The target is a glutaredoxin domain-containing protein from unclassified Autographiviridae.

Target sequence: MNVFTVITSDSCGWCHKAMDLLKDAGLDYRIIPIGNKPWLKTTLSMADISTVPQVFRPDGELIGGYEQLRVYLGRH

Starting antibody Fv, numbered sequentially along each chain: VH: QVQLQQWGAGLLKPSETLSLTCAVYGGSSSSYFDSWIRQPPGKGLEWIGEITRRGSTVYNPSLKSRVTISVDTSKNQFSLKLSSVTAADTAVYYCARTEFKIRKFEEQNWGQGTLVTVSS VL: DVVMTQSPLSLPVTPGEPASISCRSSQSLLYSDGKYVLDWYLQKPGQSPQLLIYLASKRASGVPDRFSGSGSGTDFTLKISRVEAEDVGVYYCMQALKFPFTFGQGTKVEIK

Modelled complex:
Amino acid sequence: MNVFTVITSDSCGWCHKAMDLLKDAGLDYRIIPIGNKPWLKTTLSMADISTVPQVFRPDGELIGGYEQLRVYLGRH
Amino acid sequence: QVQLQQWGAGLLKPSETLSLTCAVYGGSSSSYFDSWIRQPPGKGLEWIGEITRRGSTVYNPSLKSRVTISVDTSKNQFSLKLSSVTAADTAVYYCARTEFKIRKFEEQNWGQGTLVTVSS
Amino acid sequence: DVVMTQSPLSLPVTPGEPASISCRSSQSLLYSDGKYVLDWYLQKPGQSPQLLIYLASKRASGVPDRFSGSGSGTDFTLKISRVEAEDVGVYYCMQALKFPFTFGQGTKVEIK
């Protein structure tokens, strides 16, 4: 499936901006709220990632946050 | 053929609010970033910020306390407001639309520019 | 902010001769896909800026092949293989990797 993944938190303005950007590009995405998922927070921390949003390509490669997504979309 | 037309008042007094509008004609409307850039007379270019179709903004931190970029998608227009102007805000202001297409290169089109003079 | 520094700031040229403009960034412009997010613009006299080169080396639509871009890391170059009269104006490099997007100071190219 050609579905992006967005790791989000509650009340995250940049997360909403990232999702809007994916919508504008016509890209399907799913959301994984980090909320009360300590395993996910720990996993991201092990990869030295401490912020949301985090956007992944359908193949699992990390794009990053909004800034990296902005660059990713404008370069194809 | 995509064309951008911009308008707004070109002469302001200090402390007034700069207000410019940019309309986009022709071309695709599905995926783009709309931006404002300014150029003081005889000087270089400064990126002010951008807005998406859904209203998401990113502003240059140097201006963000005074700048608002807005969109009206029903008219295919976007606007710039810059509050509390001073002589340092005298510049030609440009609007631009950058269309992005997955698996194709970017296309970018600029408005004609509007000189805004802030009297001292 | 990423600071972009151009040289020279003024470049008088003779038609038919090559020209070269340098741009340096205060930090690497490398994106994770191995490409450099560096654009070149030309602002002809009395006109709005127009995109010439994107991703350091790719020509925008309609740009003649006498324009070429190269470079990596923090050092980038725009070359015009044979300058023509319509090439006069101010050339700007710009980085679009990190907010805010920033321009170099400009290089004024004029016929001597």
């Amino acid at each position: 499936m050609n579905v992006f993944t967005v790791i989000t938190s509650d009340s995250c303005g940049w997360c909403h901006k990232a999702m809007d950007l994916l919508k504008d590009a016509g890209l399907d995405y799913r959301i994984i709220p980090i909320g009360n998922k300590p395993w996910l927070k720990t996993t991201l921390s092990m990869a030295d990632i401490s912020t949301v949003p985090q956007v992944f390509r359908p193949d699992g490669e990390l794009i990053g946050g909004y800034e990296q997504l902005r660059v990713y979309l404008g370069r194809h | 053929q995509v064309q951008l037309q911009q308008w707004g008042a070109g002469l302001l007094k200090p402390s007034e609010t700069l207000s410019l509008t940019c309309a986009v004609y022709g071309g695709s409307s599905s995926s783009y970033f709309d931006s404002w850039i300014r150029q003081p007379p005889g000087k270089g270019l400064e990126w002010i910020g951008e807005i998406t179709r859904r209203g998401s903004t990113v502003y240059n931190p140097s201006l963000k306390s005074r700048v608002t970029i807005s969109v009206d998608t029903s008219k295919n227009q976007f606007s710039l407001k810059l509050s509390s102007v001073t002589a340092a805000d005298t510049a030609v202001y440009y609007c631009a639309r950058t269309e992005f297409k997955i698996r194709k290169f970017e296309e970018q089109n600029w408005g004609q520019g509007t000189l805004v003079t802030v009297s001292s | 902010d990423v600071v972009m520094t151009q040289s020279p700031l003024s470049l008088p040229v003779t038609p038919g001769e090559p020209a070269s403009i340098s741009c340096r960034s205060s930090q690497s412009l490398l994106y994770s896909d191995g490409k450099y997010v560096l654009d070149w613009y030309l602002q002809k006299p009395g006109q709005s800026p127009q995109l010439l080169i994107y991703l350091a080396s790719k020509r925008a639509s309609g740009v003649p092949d006498r324009f070429s871009g190269s470079g990596s890391g923090t050092d980038f170059t725009l070359k015009i293989s044979r300058v023509e009269a319509e090439d006069v104006g101010v050339y700007y490099c710009m980085q679009a990797l990190k907010f805010p997007f920033t321009f170099g100071q400009g290089t004024k190219v004029e016929i001597k």

All structures and binding effects described here come from computation, not experiment.

## Candidate 1: light-chain 31

Light-chain Tyr31Lys, in CDR-L1, comes out about level with the starting design in the prediction. The tyrosine lies against target Gln68, Val71, Tyr72 and Arg75 and hydrogen-bonds to the Gln68 backbone. Lysine keeps only the Val71 packing and bonds to the Arg75 backbone instead. New contacts elsewhere, including light-chain Val37 against target Val71, may offset the lost ring. The starting design remains the working design.

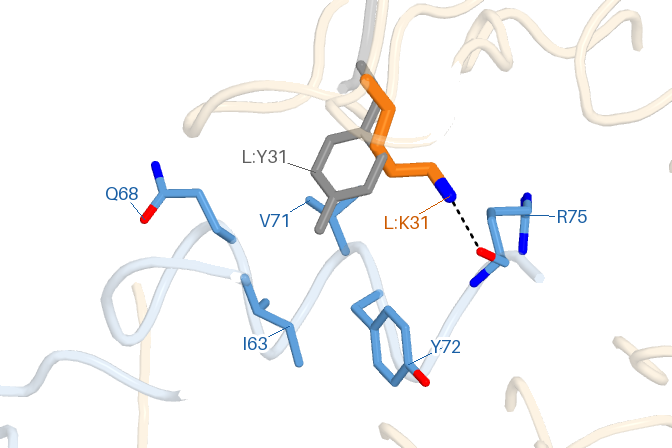
Light-chain Tyr31Lys near target Gln68, Val71, Tyr72 and Arg75, with the old side chain gray, the new one orange and target residues blue. Only one of the repeated predictions is pictured each time, with dashes for its possible hydrogen bonds; some don't hold up in repeat predictions, and the text doesn't count them.

## Candidate 2: heavy-chain 52 and light-chain 55

Heavy-chain Thr52Phe + light-chain Leu55Tyr, in CDR-H2 and CDR-L2, comes out far behind in the prediction and is dropped. Originally the threonine grazes target Leu21, Asp24 and Tyr66, and the leucine rests on target Arg75. The variant yields no reliable bound structure. Either bulky ring could crowd the interface, but their effects cannot be separated.

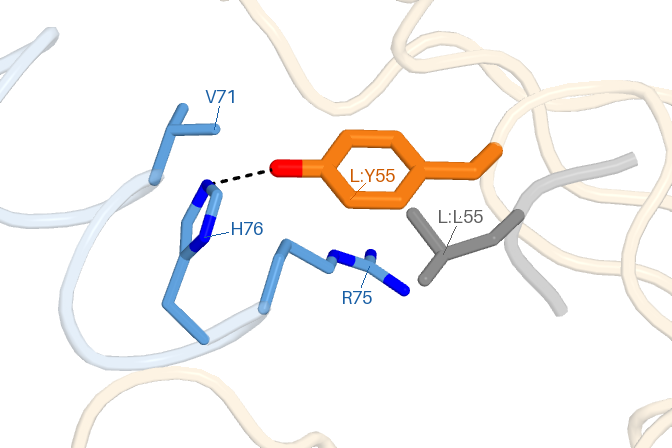
Light-chain Leu55Tyr with target Val71, Arg75 and His76.

## Candidate 3: light-chain 101

With light-chain Phe101Met, in CDR-L3, the design comes out behind in the prediction. Phenylalanine sits against target Arg70, which methionine scarcely reaches. A flat ring probably supports the arginine better than a flexible chain does. Gains elsewhere, including a salt bridge from heavy-chain Glu106 to target Arg75, do not compensate, and Phe101 stays.

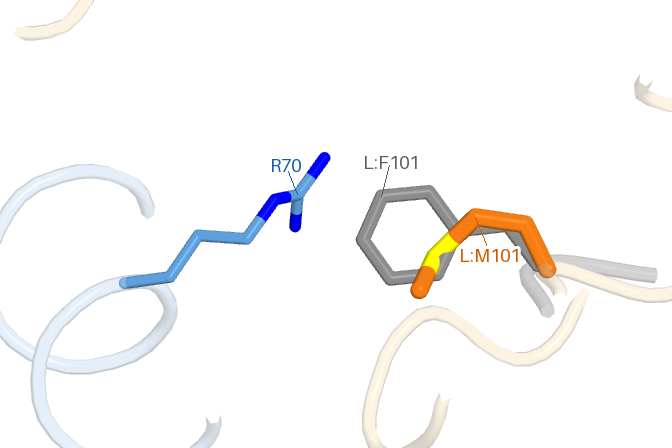
Light-chain Phe101Met beside target Arg70.

## Candidate 4: heavy-chain 108 and light-chain 31

Heavy-chain Gln108Glu + light-chain Tyr31Phe comes out ahead in the prediction and becomes the working design. Position 108, in CDR-H3, has no lasting target contact with either side chain. Phe31 keeps the ring against target Gln68, Val71 and Tyr72, giving up the hydrogen bond and the Arg75 contact. The hydroxyl therefore seems dispensable, but the contacts do not explain the gain, and neither substitution can be credited alone.

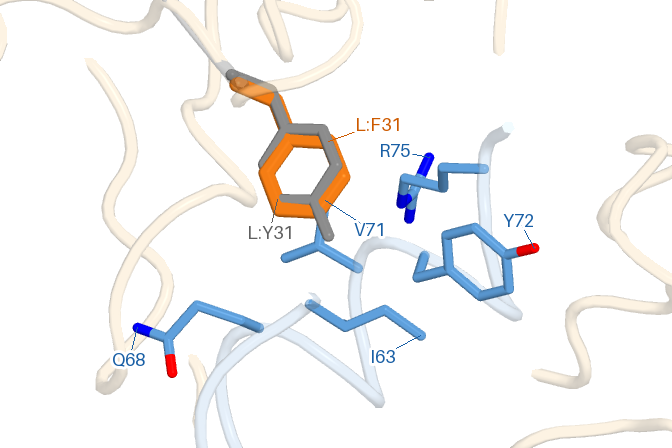
Light-chain Tyr31Phe among target Gln68, Val71, Tyr72 and Arg75.

## Candidate 5: heavy-chain 50 and 100

The prediction puts heavy-chain Glu50Asp + Phe100Glu far behind the working design, which is retained. In CDR-H2, Asp50 preserves the salt bridge to target Arg70 but loses glutamate's packing against it. In CDR-H3, Phe100 lies against target Gly74, whereas Glu100 only brushes Leu73. Heavy-chain Val58 and light-chain Phe99 and Phe101 also lose contacts, with target Trp14, Tyr66 and Arg70 respectively. A shorter acid and a charge in place of a ring may both loosen the fit.

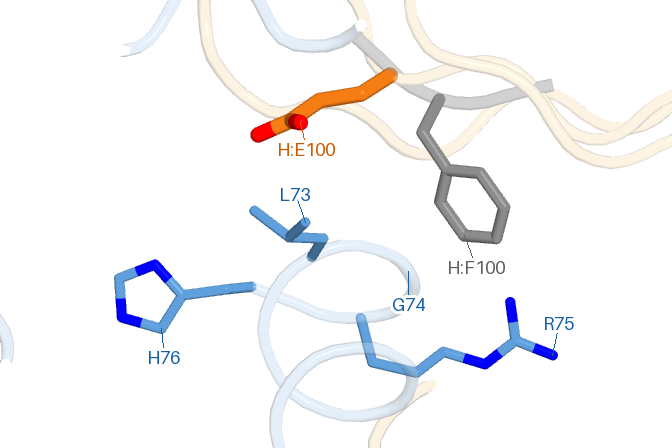
Heavy-chain Phe100Glu near target Leu73, Gly74, Arg75 and His76.

## Candidate 6: heavy-chain 56 and light-chain 98

Heavy-chain Ser56Gln + light-chain Lys98Arg, in CDR-H2 and CDR-L3, comes out behind in the prediction and is set aside. Like serine, Gln56 touches target Lys17 and hydrogen-bonds to Asp20, and it adds packing against Asp20. Arg98 keeps lysine's contact with target Glu67 and adds a salt bridge. These apparently favorable contacts leave the setback unexplained.

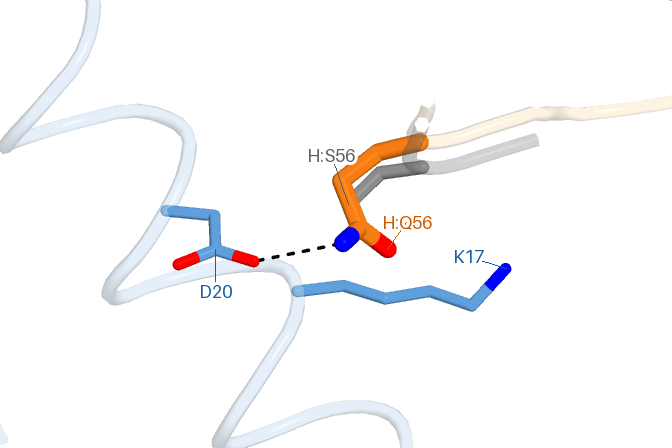
Heavy-chain Ser56Gln with target Lys17 and Asp20.

## Candidate 7: heavy-chain 98 and light-chain 31

Combining heavy-chain Thr98Tyr + light-chain Phe31Leu leaves the design behind in the prediction. In CDR-H3, Thr98 has no persistent target contact, while tyrosine reaches target Gly74 and Arg75 and bonds to the Arg75 backbone. Leu31 holds target Gln68 and Val71 but loses Tyr72, and heavy-chain Glu50 stops packing against target Arg70. The losses may outweigh what the tyrosine adds. Neither substitution is kept.

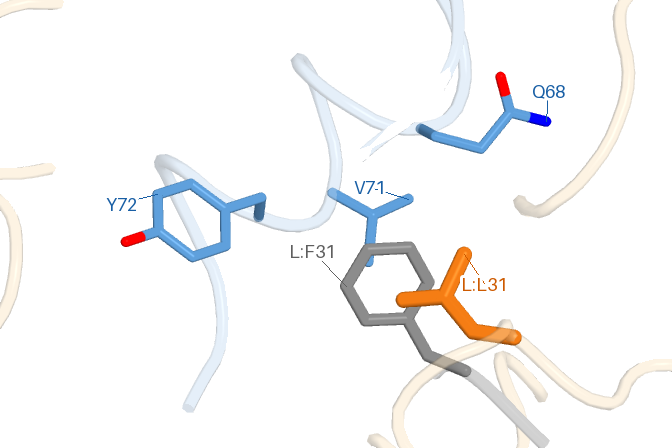
Light-chain Phe31Leu with target Gln68, Val71 and Tyr72.

## Candidate 8: heavy-chain 103 and light-chain 31

Heavy-chain Arg103Ile + light-chain Phe31Val comes out behind in the prediction and is discarded. Ile103, in CDR-H3, retains arginine's contact with target Tyr72, adds His76, and forms backbone hydrogen bonds with Gly74, Arg75 and His76. Val31, however, trades target Gln68, Val71 and Tyr72 for Arg75 alone, and heavy-chain Arg53 loses its salt bridge to target Asp24. Extra bonds to the target's tail may be a poor exchange for contacts on its helices.

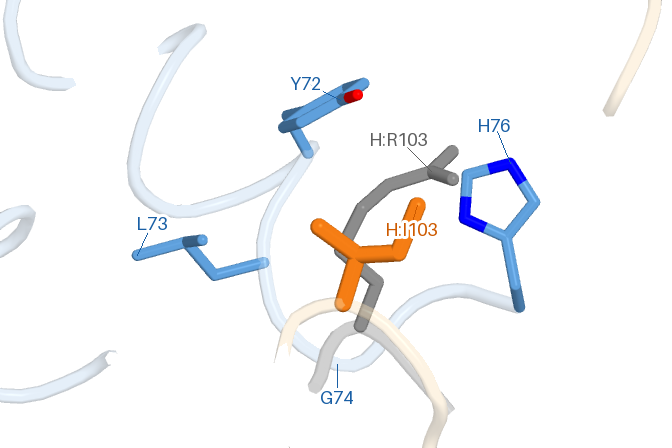
Heavy-chain Arg103Ile near target Tyr72, Leu73, Gly74 and His76.

## Candidate 9: light-chain 96

For light-chain Ala96Gly, in CDR-L3, the prediction is essentially a tie. Alanine makes glancing contact with target Val71 and Arg75, and glycine only with Val71. The methyl group apparently contributes little, and the working design is unchanged.

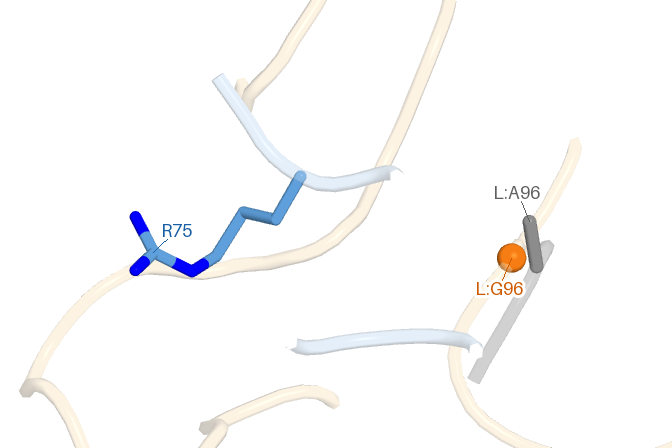
Light-chain Ala96Gly near target Arg75.

## Candidate 10: heavy-chain 50 and light-chain 96

Heavy-chain Glu50Leu + light-chain Ala96Thr falls far behind in the prediction and is not adopted. No dependable complex emerges, so the new contacts are unknown. Leucine cannot reproduce the salt bridge from Glu50 to target Arg70, a plausible cause. Threonine also adds bulk where alanine only skims target Val71 and Arg75, and may share responsibility.

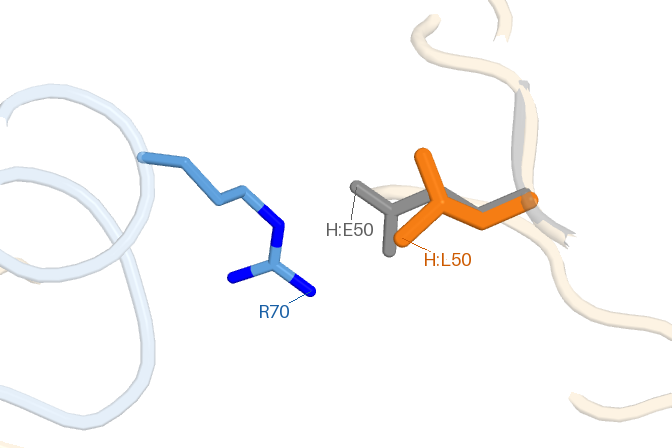
Heavy-chain Glu50Leu beside target Arg70, with the variant laid onto the earlier design's pose.

## Candidate 11: heavy-chain 98 and 99

Heavy-chain Thr98Ser + Glu99Pro, both in CDR-H3, comes out ahead in the prediction, and the pair is carried forward. Ser98 hydrogen-bonds to target Arg75, where threonine had no stable contact. Position 99 has no steady partner before or after. Nearby, heavy-chain Phe100 shifts from target Gly74 to Asp24, and heavy-chain Lys101 gains packing and a backbone bond with target Tyr72. Proline restricts the backbone and may help reshape the loop, though its share is not isolated.

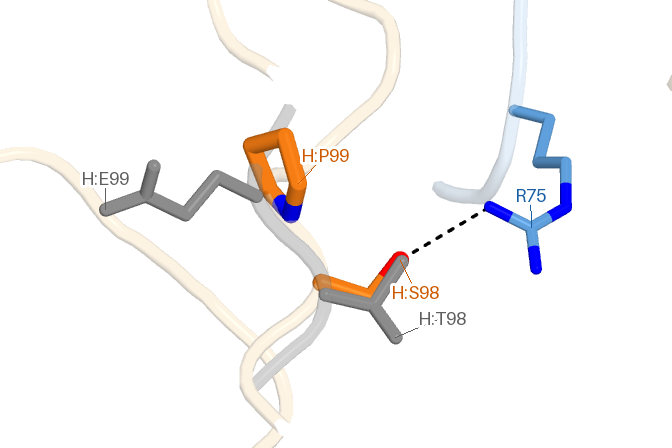
Heavy-chain Thr98Ser + Glu99Pro with target Arg75.

## Candidate 12: heavy-chain 50 and 52

In the prediction, heavy-chain Glu50Asp + Thr52Ser comes out far behind the new working design, which stands. Asp50 again keeps the salt bridge to target Arg70 without the packing. Ser52 grazes only target Leu21, losing threonine's faint contacts with Asp24 and Tyr66. Heavy-chain Ser56, Val58 and Phe100 lose their packing against target Lys17, Trp14 and Asp24 respectively. Shortening both CDR-H2 side chains seems to unseat the loop.

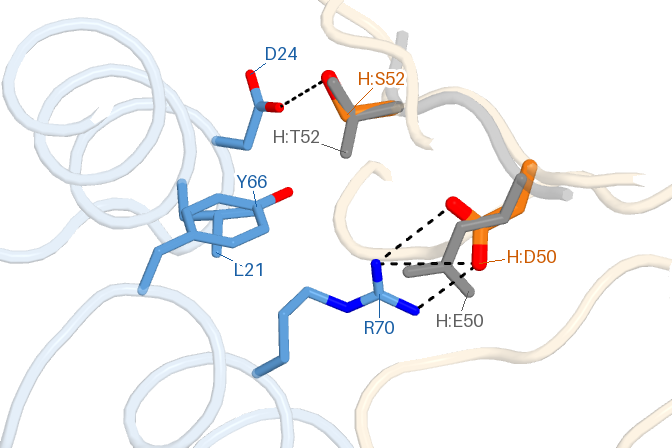
Heavy-chain Thr52Ser + Glu50Asp with target Leu21, Asp24, Tyr66 and Arg70.

## Candidate 13: heavy-chain 52

Heavy-chain Thr52Ile comes out ahead in the prediction and joins the working design. Where threonine hardly meets the target, isoleucine fits against target Asp20, Leu21 and Asp24. The backbones of heavy-chain Arg53 and Arg54 also gain hydrogen bonds to Asp24. As the only change, isoleucine accounts for the gain, probably by filling space over Leu21 and settling CDR-H2 onto the helix.

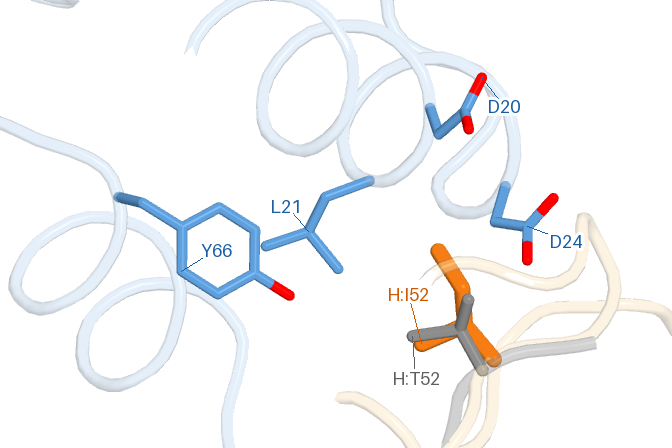
Heavy-chain Thr52Ile with target Asp20, Leu21, Asp24 and Tyr66.

## Candidate 14: heavy-chain 33

Heavy-chain Phe33Ala, in CDR-H1, ends up behind in the prediction, so Phe33 is retained. The ring spans target Leu21 and Arg70, while alanine just brushes Arg70. Heavy-chain Phe100 leaves target Asp24 and Ala25 for Arg70 and Gly74, and heavy-chain Lys101 loses its backbone bond to target Leu73. The ring appears both to bridge the two helices and to position CDR-H3.

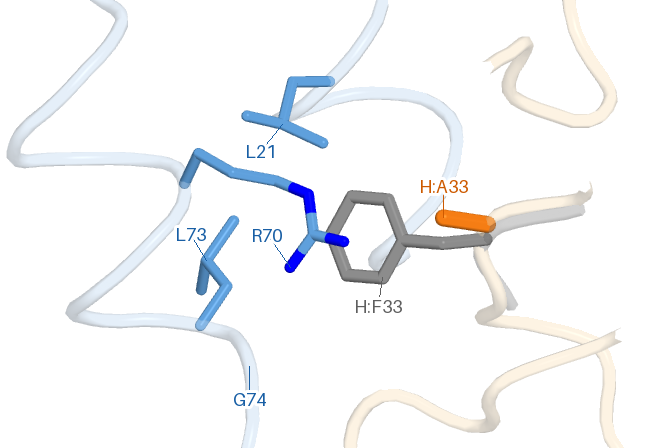
Heavy-chain Phe33Ala with target Leu21, Arg70, Leu73 and Gly74.

## Candidate 15: heavy-chain 30 and 102

Heavy-chain Ser30Arg + Ile102Val comes out roughly even in the prediction and is not carried forward. Position 30, in CDR-H1, only skims target Asp24 with either side chain, so the added charge forms no salt bridge. Position 102, in CDR-H3, has no consistent target contact in either form. Both appear peripheral.

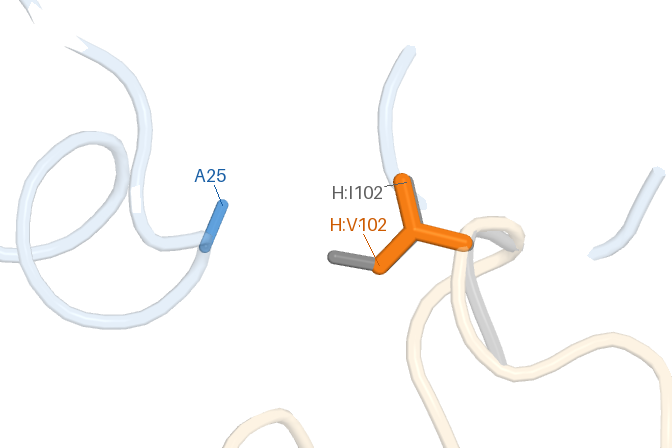
Heavy-chain Ile102Val near target Ala25.

## Candidate 16: heavy-chain 33 and 108

The prediction places heavy-chain Phe33Val + Glu108Met behind, and both are rejected. Val33 keeps target Arg70 but loses Leu21, and heavy-chain Phe100 leaves target Asp24 and Ala25, as it does with Ala33. Glu108 by now forms a salt bridge with target Arg75, whereas methionine finds no steady partner. Both losses could contribute.

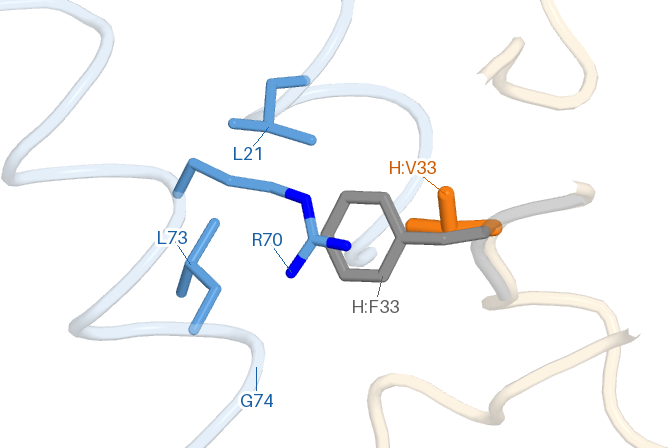
Heavy-chain Phe33Val with target Leu21, Arg70, Leu73 and Gly74.

## Candidate 17: heavy-chain 31 and 101

Heavy-chain Ser31Phe + Lys101Glu, in CDR-H1 and CDR-H3, comes out behind in the prediction and is dropped. Phe31 exchanges serine's hydrogen bond to the target Asp24 backbone for contacts with Leu21, Asp24, Ala25 and Leu73. Heavy-chain Phe100 loses the first three of these, suggesting that the rings compete for one patch. Glu101 forfeits lysine's backbone bond to target Leu73 and its packing along Gly74, Arg75 and His76.

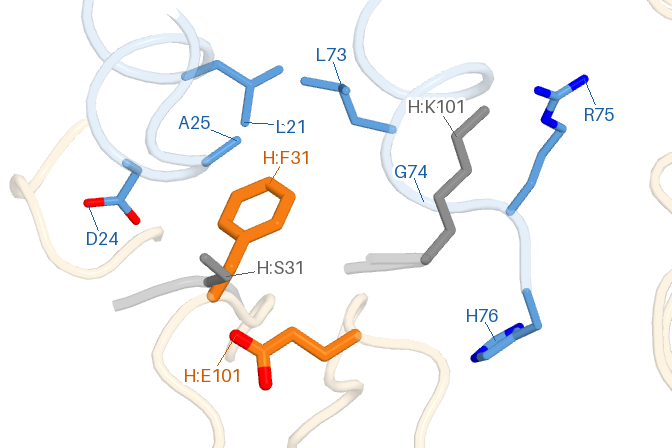
Heavy-chain Ser31Phe + Lys101Glu with target Leu21, Asp24, Ala25 and Leu73 through His76.

## Candidate 18: heavy-chain 52

With heavy-chain Ile52Ser, the design comes out far behind in the prediction, and Ile52 stays. Serine loses target Asp20 and only grazes Leu21 and Asp24. The backbone bonds from heavy-chain Arg53 and Arg54 to target Asp24 disappear, as does the bond from heavy-chain Ser56 to target Asp20. Nonpolar bulk here evidently supports the neighboring polar contacts, although the Phe52 candidate suggests a possible size limit.

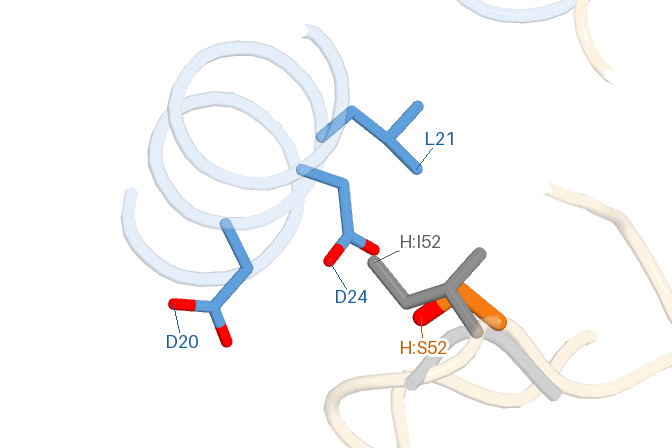
Heavy-chain Ile52Ser with target Asp20, Leu21 and Asp24.

## What the predictions favor

The best design is candidate 13, which comes out far ahead of the start in the prediction, with a confidently modelled interface. It carries heavy-chain Thr52Ile + Thr98Ser + Glu99Pro + Gln108Glu and light-chain Tyr31Phe.

Final sequence: VH: QVQLQQWGAGLLKPSETLSLTCAVYGGSSSSYFDSWIRQPPGKGLEWIGEIIRRGSTVYNPSLKSRVTISVDTSKNQFSLKLSSVTAADTAVYYCARSPFKIRKFEEENWGQGTLVTVSS VL: DVVMTQSPLSLPVTPGEPASISCRSSQSLLFSDGKYVLDWYLQKPGQSPQLLIYLASKRASGVPDRFSGSGSGTDFTLKISRVEAEDVGVYYCMQALKFPFTFGQGTKVEIK

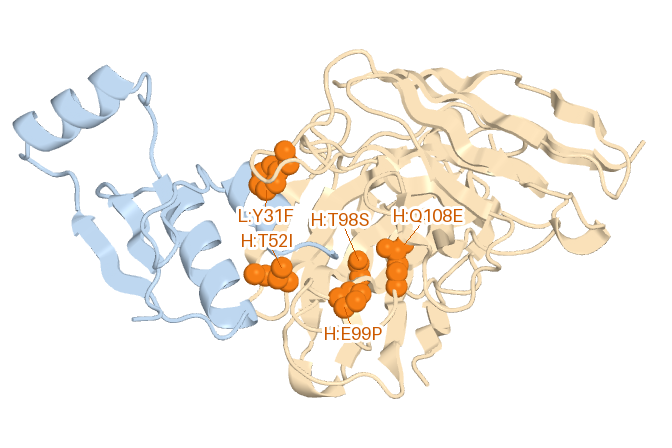
The final complex, with the target pale blue, the binder pale orange and side chains that differ from the start as orange spheres.

On the target helix bearing Asp20, Leu21 and Asp24, the predictions favor a medium-sized, branched hydrophobe at heavy-chain 52 and rings at heavy-chain 33 and 100. Heavy-chain Ser31, Arg53, Arg54 and Ser56 surround this patch with polar bonds to the two aspartates.

At target Arg70, they favor an acid with glutamate's reach at heavy-chain 50, flanked by heavy-chain Phe33 and light-chain Phe101. Light-chain Phe31 suits target Gln68, Val71 and Tyr72, although lysine there matches the original tyrosine. At the target's tail, heavy-chain Ser98 and Glu108 and light-chain Asp39 give Arg75 polar and acidic partners, while heavy-chain Lys101 lies alongside.

The predictions argue against serine at heavy-chain 52 and against replacing the rings at heavy-chain 33 or light-chain 101 with smaller or flexible side chains. From paired substitutions, and so less certainly, they also disfavor shortening or neutralizing heavy-chain Glu50, acids at heavy-chain 100 or 101, rings at heavy-chain 31 or 52, and leucine or valine at light-chain 31. New contacts that come at the expense of those on the helices generally bring no predicted benefit.